Mutating a minibinder against a Photobacterium ganghwense type III effector

A phenylalanine on one helix of the target, with two more phenylalanines nearby, gives this site an aromatic patch among acidic side chains and polar loops. The target is a type III effector from Photobacterium ganghwense, possibly a single domain of it, and the binder is a helical protein of 94 residues. All structures and binding effects here are predicted by computation, and none is measured.

Target sequence: MEAFFTQLKQQPESVSFSQVMQVINDNYAYAPVTFSNGLGKETLTNPAGTNEGSCRIFAFAQLNKLTEAETLACFGEFYRNDVLQHPAGSDHQNIRHFMKYGWAGIKFDDCPLTTKP

Starting binder: SLRRYYREFYVSLARELARRGVRTQREARRVARRVLREKLREMRREGVSPAEVREFERYIRQFIRNELPGLMEYAERRGGRLDEERYMDYPDVS

Computed backbone of the complex, before any changes:
Amino acid sequence: MEAFFTQLKQQPESVSFSQVMQVINDNYAYAPVTFSNGLGKETLTNPAGTNEGSCRIFAFAQLNKLTEAETLACFGEFYRNDVLQHPAGSDHQNIRHFMKYGWAGIKFDDCPLTTKP
Amino acid sequence: SLRRYYREFYVSLARELARRGVRTQREARRVARRVLREKLREMRREGVSPAEVREFERYIRQFIRNELPGLMEYAERRGGRLDEERYMDYPDVS
């Protein structure tokens, strides 16, 4: 994990989504949980079993105290290409909501990640 | 657990949209509603509780209204085809 955090801080644009999924899955056991993203009327509710990549990333980032920028970088090419290149787009709502509301909008019903021995 | 049914819905939707060559929001919504109806019938046949069936239906109808337009934009940027393998990742990050 330390090599990954160094890469994330120094070369965030080199981080791919599949790389992050592998880092998380290698270091944590995952269980589906419900989480919400955003504030007020526009809150996205993600029932347990939906949006599991977002579920993993937000939980991983929260446990490791990543910044909002580092957390967005964990979405890799989906953030850089789909979201940043199309600011008026409507895809990847969990990424776009997090850009708008940040950590204040992230609420988990339970922790989806547990450390492996 | 409704996790299997969510996964099956997304896979079936991706396959139907690809098979039909769907490119418009209106057609995508129509296909998605048909896939939903078939999944709901399957859930009932398998003994899923009425409360869980209602929860699943509520969420998928909300997905059709609020997130399916984004899925179609995502697909269009990739040549209009839904990649079944990558679409499992799209619901993951949407």

At the start, the binder's first helix lies against the target loops around Pro32 and Thr50. Its third helix runs past target Asp82 and Ser90, and its fourth reaches target Phe17, Phe75 and Phe78. Each trial mutates the running best and is compared with it.

Trial 1. Gly70Pro changes a glycine in the binder's third helix that only grazes target Ser90 and Asp91. The variant scores far below the starting design and is dropped. No reliable bound structure emerges. Proline lacks a backbone amide hydrogen and tends to kink helices, and its ring may also be too bulky here.

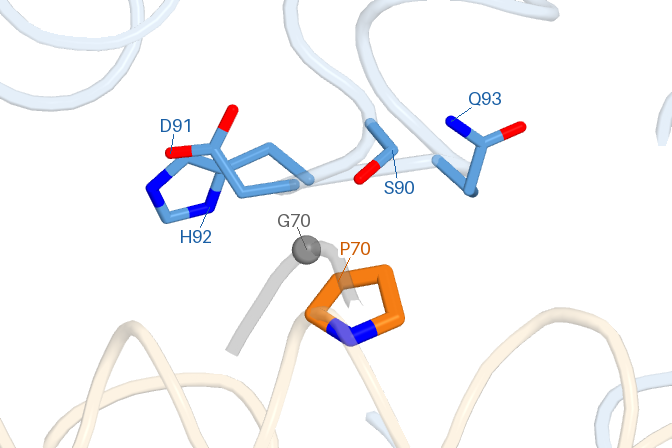
Gly70Pro beside target Ser90, Asp91, His92 and Gln93, with the old side chain gray, the new one orange and target residues blue. Throughout, dashed lines are the polar contacts of just the one model drawn; the text counts only contacts that most of the models share.

Trial 2. Gly70Leu puts a branched hydrocarbon at the same position, next to target Ser90 and Asp91. It is predicted to be very harmful, and again the binder cannot be placed with confidence. Leucine suits helices well, so lack of room against the target loop is the likelier problem.

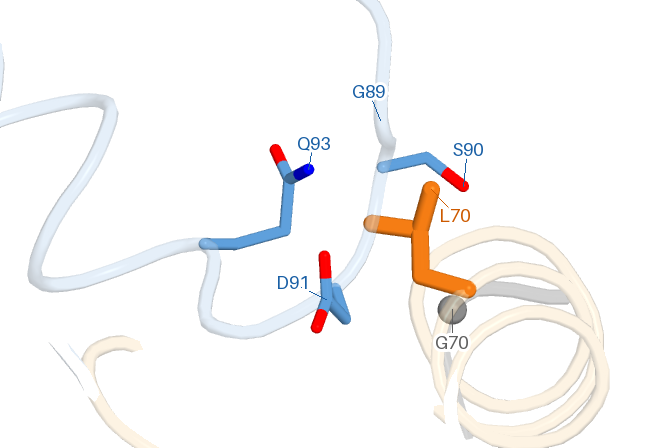
Gly70Leu, overlaid on the earlier pose, with target Gly89, Ser90, Asp91 and Gln93.

Trial 3. Arg78Glu reverses the charge of a third-helix residue that forms a salt bridge with target Asp82. Computed binding goes down sharply. The glutamate finds no lasting partner, and binder Tyr74 loses its packing on target Phe78. An acid facing another acid probably replaces attraction with repulsion.

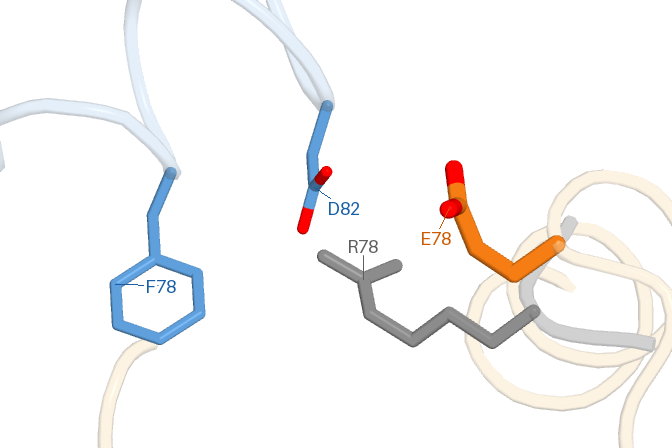
Arg78Glu with target Phe78 and Asp82.

Trial 4. Arg3Met and Val93Thr alter opposite ends of the binder. Arg3, in the first helix, rests on target Pro32 and Gly49 and pairs with Glu52, while Val93, in the fourth, packs against target Phe17, Phe75, Phe78 and His92. The pair scores far below the running best, with no dependable pose. A hydroxyl among aromatic rings could be costly, but the two effects cannot be separated.

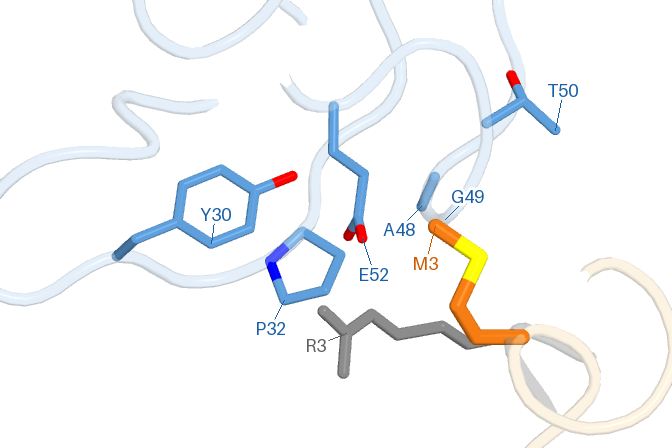
Arg3Met, overlaid on the earlier pose, with target Tyr30, Pro32, Ala48, Gly49, Thr50 and Glu52.

Trial 5. Arg77Asn shortens and neutralizes a third-helix residue that forms salt bridges with target Asp82 and Asp91 and leans on His86. The mutation is predicted to diminish binding greatly, and the complex becomes uncertain. Asparagine presumably has neither the reach nor the charge to engage the two aspartates.

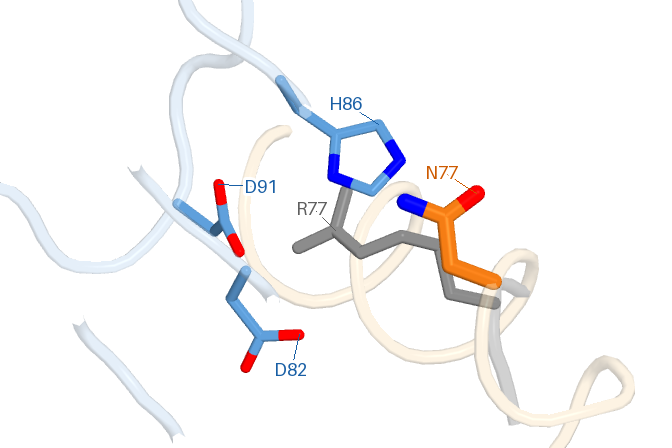
Arg77Asn, overlaid on the earlier pose, with target Asp82, His86 and Asp91.

Trial 6. Arg3Gln removes the charge from the binder residue that touches target Pro32 and Gly49, pairs with Glu52 and sits near the like-charged Arg56. Computed binding goes down. Glutamine keeps Gly49 and hydrogen-bonds to Glu52, and binder Arg7 takes over the salt bridge. The contact with target Pro32 is gone, however, which may account for the loss.

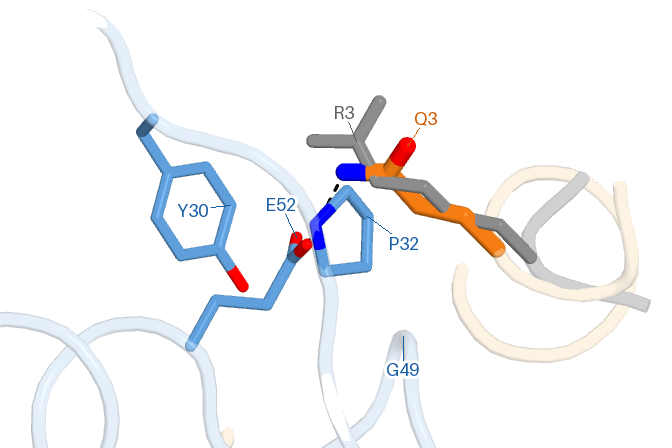
Arg3Gln with target Tyr30, Pro32, Gly49 and Glu52.

Trial 7. Arg3Ile offers a compact nonpolar side chain to the same surface of target Pro32, Gly49 and Glu52. It scores above the starting design and becomes the running best. The pose shifts, isoleucine packs on target Pro32, Ala48 and Gly49, and binder Arg7 again pairs with Glu52. The glutamine variant also had that bridge and also removed the charge near target Arg56, so the nonpolar fit is the likelier advantage.

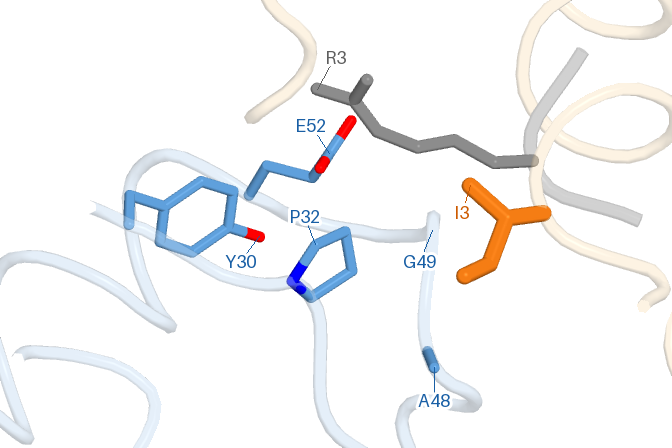
Arg3Ile with target Tyr30, Pro32, Ala48, Gly49 and Glu52.

Trial 8. Arg77Ser, made on the Ile3 design, puts a small hydroxyl side chain where arginine bridges target Asp82 and Asp91 and touches His86. It is predicted to be very harmful, leaving no trustworthy pose. Together with the asparagine result, this suggests the position needs length, positive charge or both.

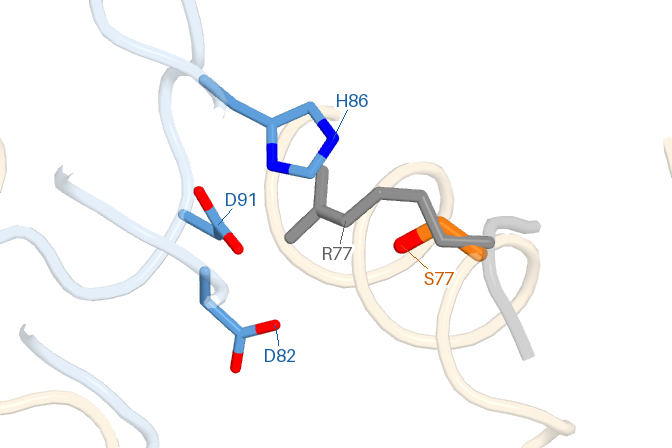
Arg77Ser, overlaid on the earlier pose, with target Asp82, His86 and Asp91.

Trial 9. Tyr87Leu replaces a fourth-helix residue that has no persistent contact with the target. The mutation is predicted to boost binding and joins Ile3 in the running best. Leucine makes no lasting contact either, although binder Tyr90 gains packing on target Asp91. The contacts explain little, and the benefit may come indirectly from how this helix sits.

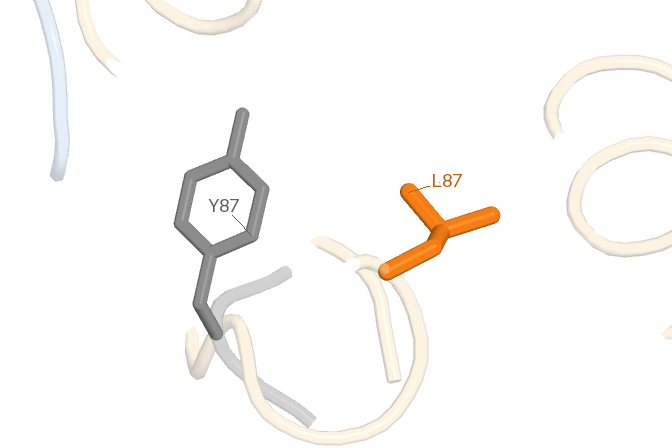
Tyr87Leu, with the old binder overlaid on the new pose and no target residue near enough to draw.

Trial 10. Tyr74Arg exchanges a third-helix ring, packed on target Phe78 and His92, for a flexible cation. The variant scores far below the running best and has no well-defined bound position. Despite the nearby target aspartates, arginine apparently cannot replace the flat surface that tyrosine presents to those rings.

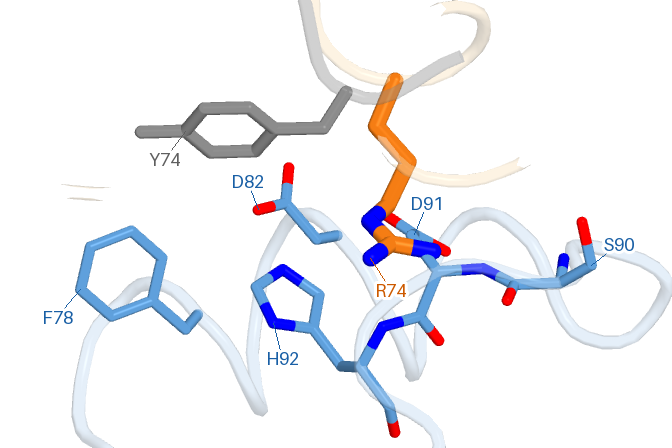
Tyr74Arg, overlaid on the earlier pose, with target Phe78, Asp82, Ser90, Asp91 and His92.

Trial 11. Arg7Ser and Asp92Ala trim two charged binder residues. Arg7, in the first helix, pairs with target Glu52, while Asp92, in the fourth, hydrogen-bonds to target Ser54 and Asn94 and the backbone of Gln93 and Asn94. Computed binding goes down steeply. Ser7 only brushes target Gly49 and Glu52, and Ala92 makes backbone bonds to target Gly53 and Ser54. Losing either the salt bridge or the side-chain hydrogen bonds could be responsible.

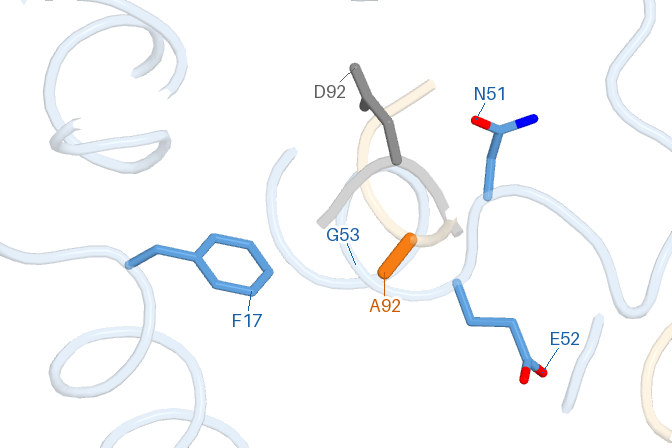
Asp92Ala, with the old binder overlaid on the new pose, near target Phe17, Asn51, Glu52 and Gly53.

Trial 12. Gly70Met places a long, flexible side chain where the binder's glycine skims target Ser90 and Asp91. It is predicted to be very harmful. Methionine does pack on both residues, but binder Glu73 loses its hydrogen bonds to target Ser90. As with proline and leucine, added bulk seems to obstruct the helix's close approach, so a new contact need not be a gain.

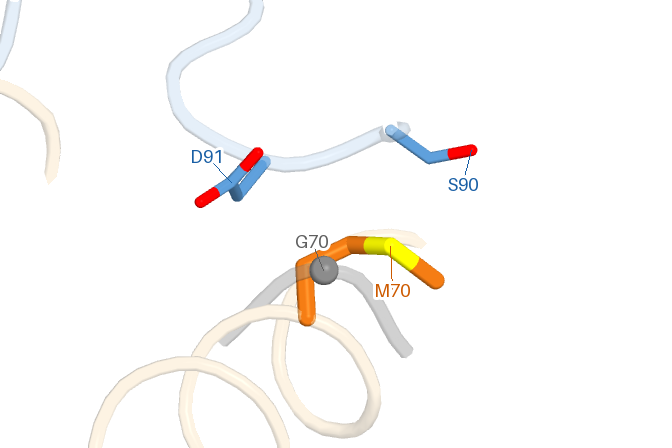
Gly70Met with target Ser90 and Asp91.

Trial 13. Ser94Ala removes the hydroxyl from the binder's last residue, whose backbone now bonds to target Gly53. The variant scores far below the running best. Alanine retains that bond, while farther away binder Glu73 releases target Ser90 and binder Arg77 leaves target His86. The local contacts do not explain so large an effect.

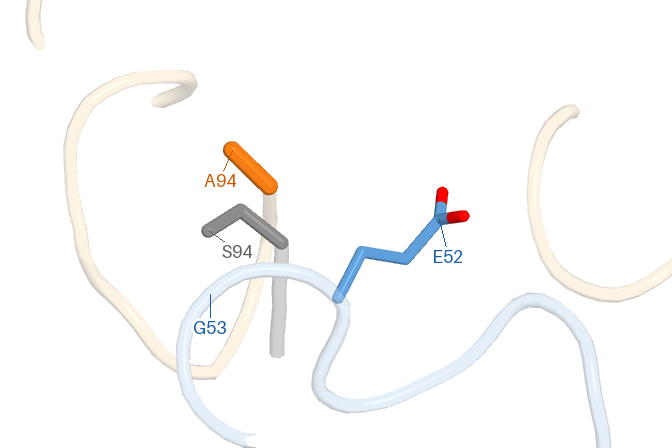
Ser94Ala with target Glu52 and Gly53.

Trial 14. Glu67Ile and Asp89Glu change two lightly engaged binder acids. Glu67, in the third helix, grazes target Gln93, and Asp89, in the fourth, grazes target Phe17 and Phe78. Together they are predicted to diminish binding greatly. Ile67 just reaches target Asn51, Glu89 stays at the edge of the rings, and the contacts of binder Glu73 with target Ser90 and binder Arg77 with target His86 are lost. Neither mutation can be singled out.

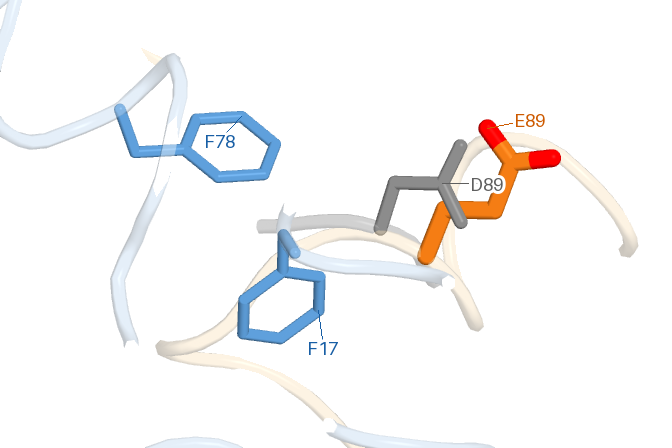
Asp89Glu with target Phe17 and Phe78.

Trial 15. Asp92Leu makes a nonpolar residue of the binder aspartate that hydrogen-bonds to target Ser54, Gln93 and Asn94. Computed binding goes down. Leucine packs on target Phe17 and bonds through its backbone to Gly53. That packing apparently does not repay the lost polar contacts, hinting that this spot prefers a side chain able to hydrogen-bond.

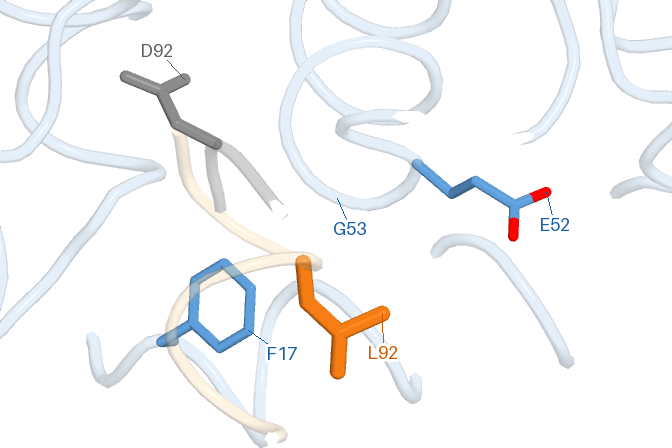
Asp92Leu, with the old binder overlaid on the new pose, near target Phe17, Glu52 and Gly53.

Trial 16. Asp89Gly strips the side chain from the binder residue at the edge of target Phe17 and Phe78. It is predicted to be harmful. Glycine remains only loosely in touch with the rings, the pose shifts, and binder Glu73 parts from target Ser90. Glycine may loosen the fourth helix, though the local contacts give no clear reason.

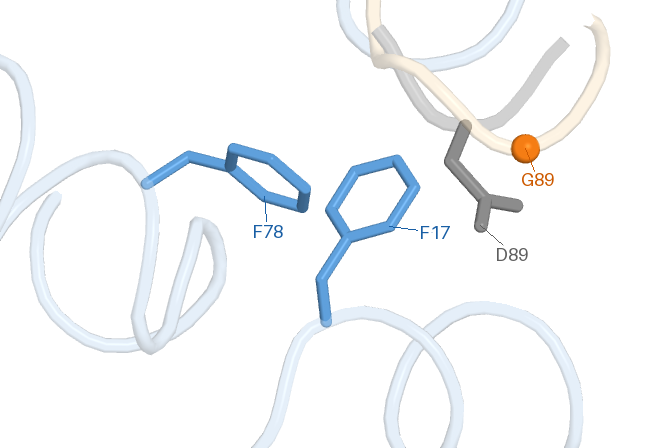
Asp89Gly with target Phe17 and Phe78.

Trial 17. Pro91Met and Asp92Thr change neighbors in the binder's fourth helix. In the current pose, Pro91 packs on target Phe17, Phe75 and Phe78 and makes a backbone bond to Ser54, while Asp92 bonds to target Ser54, Gln93 and Asn94. The pair scores above the running best and is carried forward. Met91 only grazes target Asn51, Thr92 bonds through its backbone to target Gly53 and Ser54, and binder Val93 occupies the aromatic patch. Binder Tyr59 gains hydrogen bonds to target Thr50 and Asn51. The tail may be better seated, but neither mutation can take the credit alone. Binder Glu73 loses target Ser90 here too, so those bonds appear dispensable.

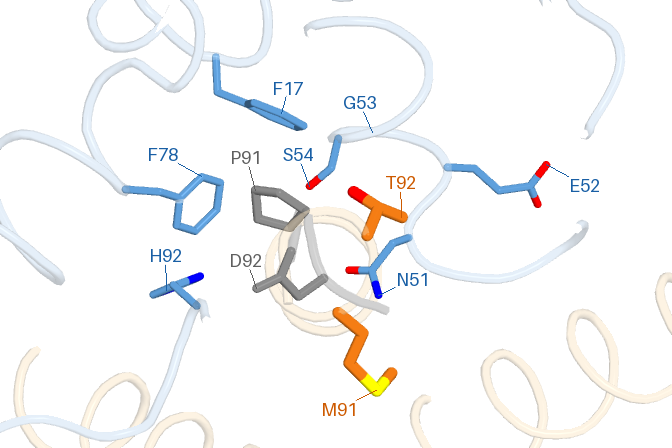
Pro91Met and Asp92Thr with target Phe17, Asn51, Glu52, Gly53, Ser54, Phe78 and His92.

Trial 18. Tyr59Phe removes the hydroxyl from a third-helix ring that packs on target Pro47 and Thr50 and hydrogen-bonds to Thr50 and Asn51. The mutation is predicted to be harmless but brings no clear gain, so tyrosine stays. Phenylalanine keeps the packing without the hydrogen bonds, suggesting that those bonds add little.

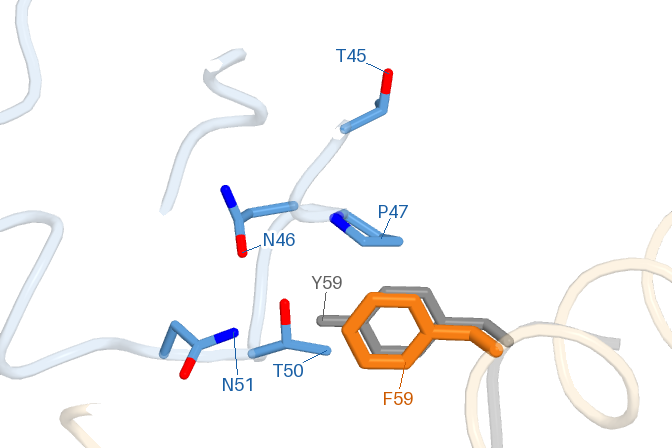
Tyr59Phe with target Thr45, Asn46, Pro47, Thr50 and Asn51.

Trial 19. Tyr6Gly and Glu67Asp shrink two binder side chains. Tyr6, in the first helix, covers target Pro47, Gly49 and Thr50, while Glu67 now rests on target Asp91 and bonds to the backbone of His92 and Gln93. Computed binding goes down sharply. Gly6 has no lasting contact, and Asp67 keeps Asp91 and His92 but misses Gln93. The missing ring is a plausible cause, though the shorter acid may contribute.

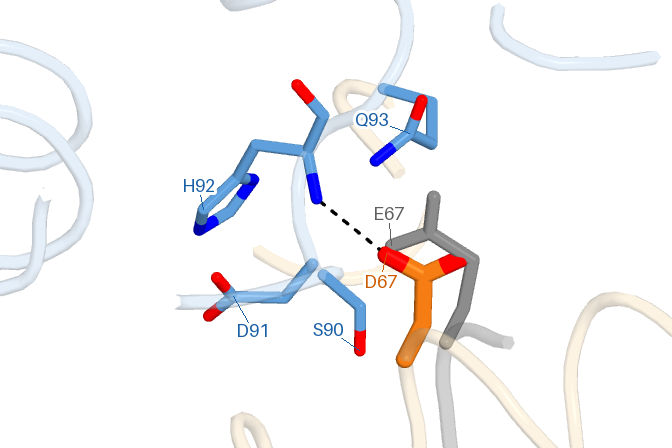
Glu67Asp with target Ser90, Asp91, His92 and Gln93.

The best design overall comes from trial 17 and carries Arg3Ile, Tyr87Leu, Pro91Met and Asp92Thr. It scores far above the start, and its interface is predicted with confidence.

Final binder: SLIRYYREFYVSLARELARRGVRTQREARRVARRVLREKLREMRREGVSPAEVREFERYIRQFIRNELPGLMEYAERRGGRLDEERLMDYMTVS

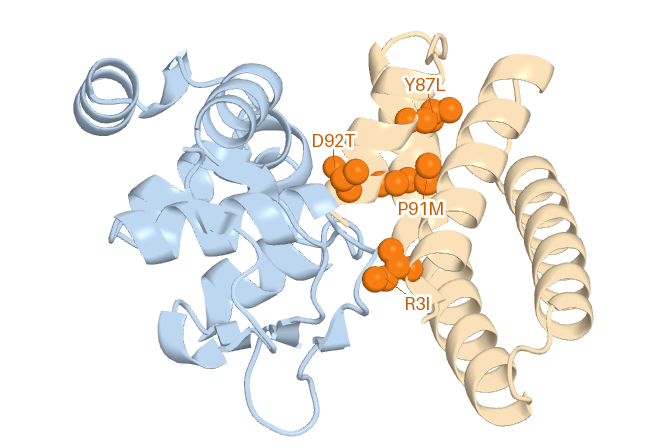
The whole final complex, with the target pale blue, the binder pale orange and side chains that differ from the start as orange spheres.

Against the target's loops, the predictions favor nonpolar packing. Binder position 3 does best with isoleucine on target Pro32 and Ala48, leaving binder Arg7 to pair with target Glu52. Binder Tyr6, Tyr10 and Tyr59 cover the target loop from Pro47 to Thr50, and at position 59 phenylalanine serves about as well.

Along the third helix, the predictions favor glycine at binder position 70, an aromatic ring at 74 against target Phe78, and arginine at 77 to meet target Asp82 and His86. Binder Glu67 reaches the backbone of target His92 and Gln93, though it is never tested alone. Binder position 78 fares far better as arginine than as glutamate, even though its salt bridge is absent from the final model.

At the binder's tail, the favored arrangement puts the small nonpolar Val93 among target Phe17, Phe75 and Phe78, flanked by binder Asp89 and Tyr90. Binder Thr92 and Ser94 supply backbone hydrogen bonds around target Gly53, Ser54 and Asn94. The predictions also favor binder Leu87, and Met91 together with Thr92, although positions 87 and 91 hardly meet the target. They argue against bulk at binder position 70, a charge in place of the ring at 74, short neutral residues at 77, an acid at 78, glycine at 89, leucine at 92 and alanine at 94.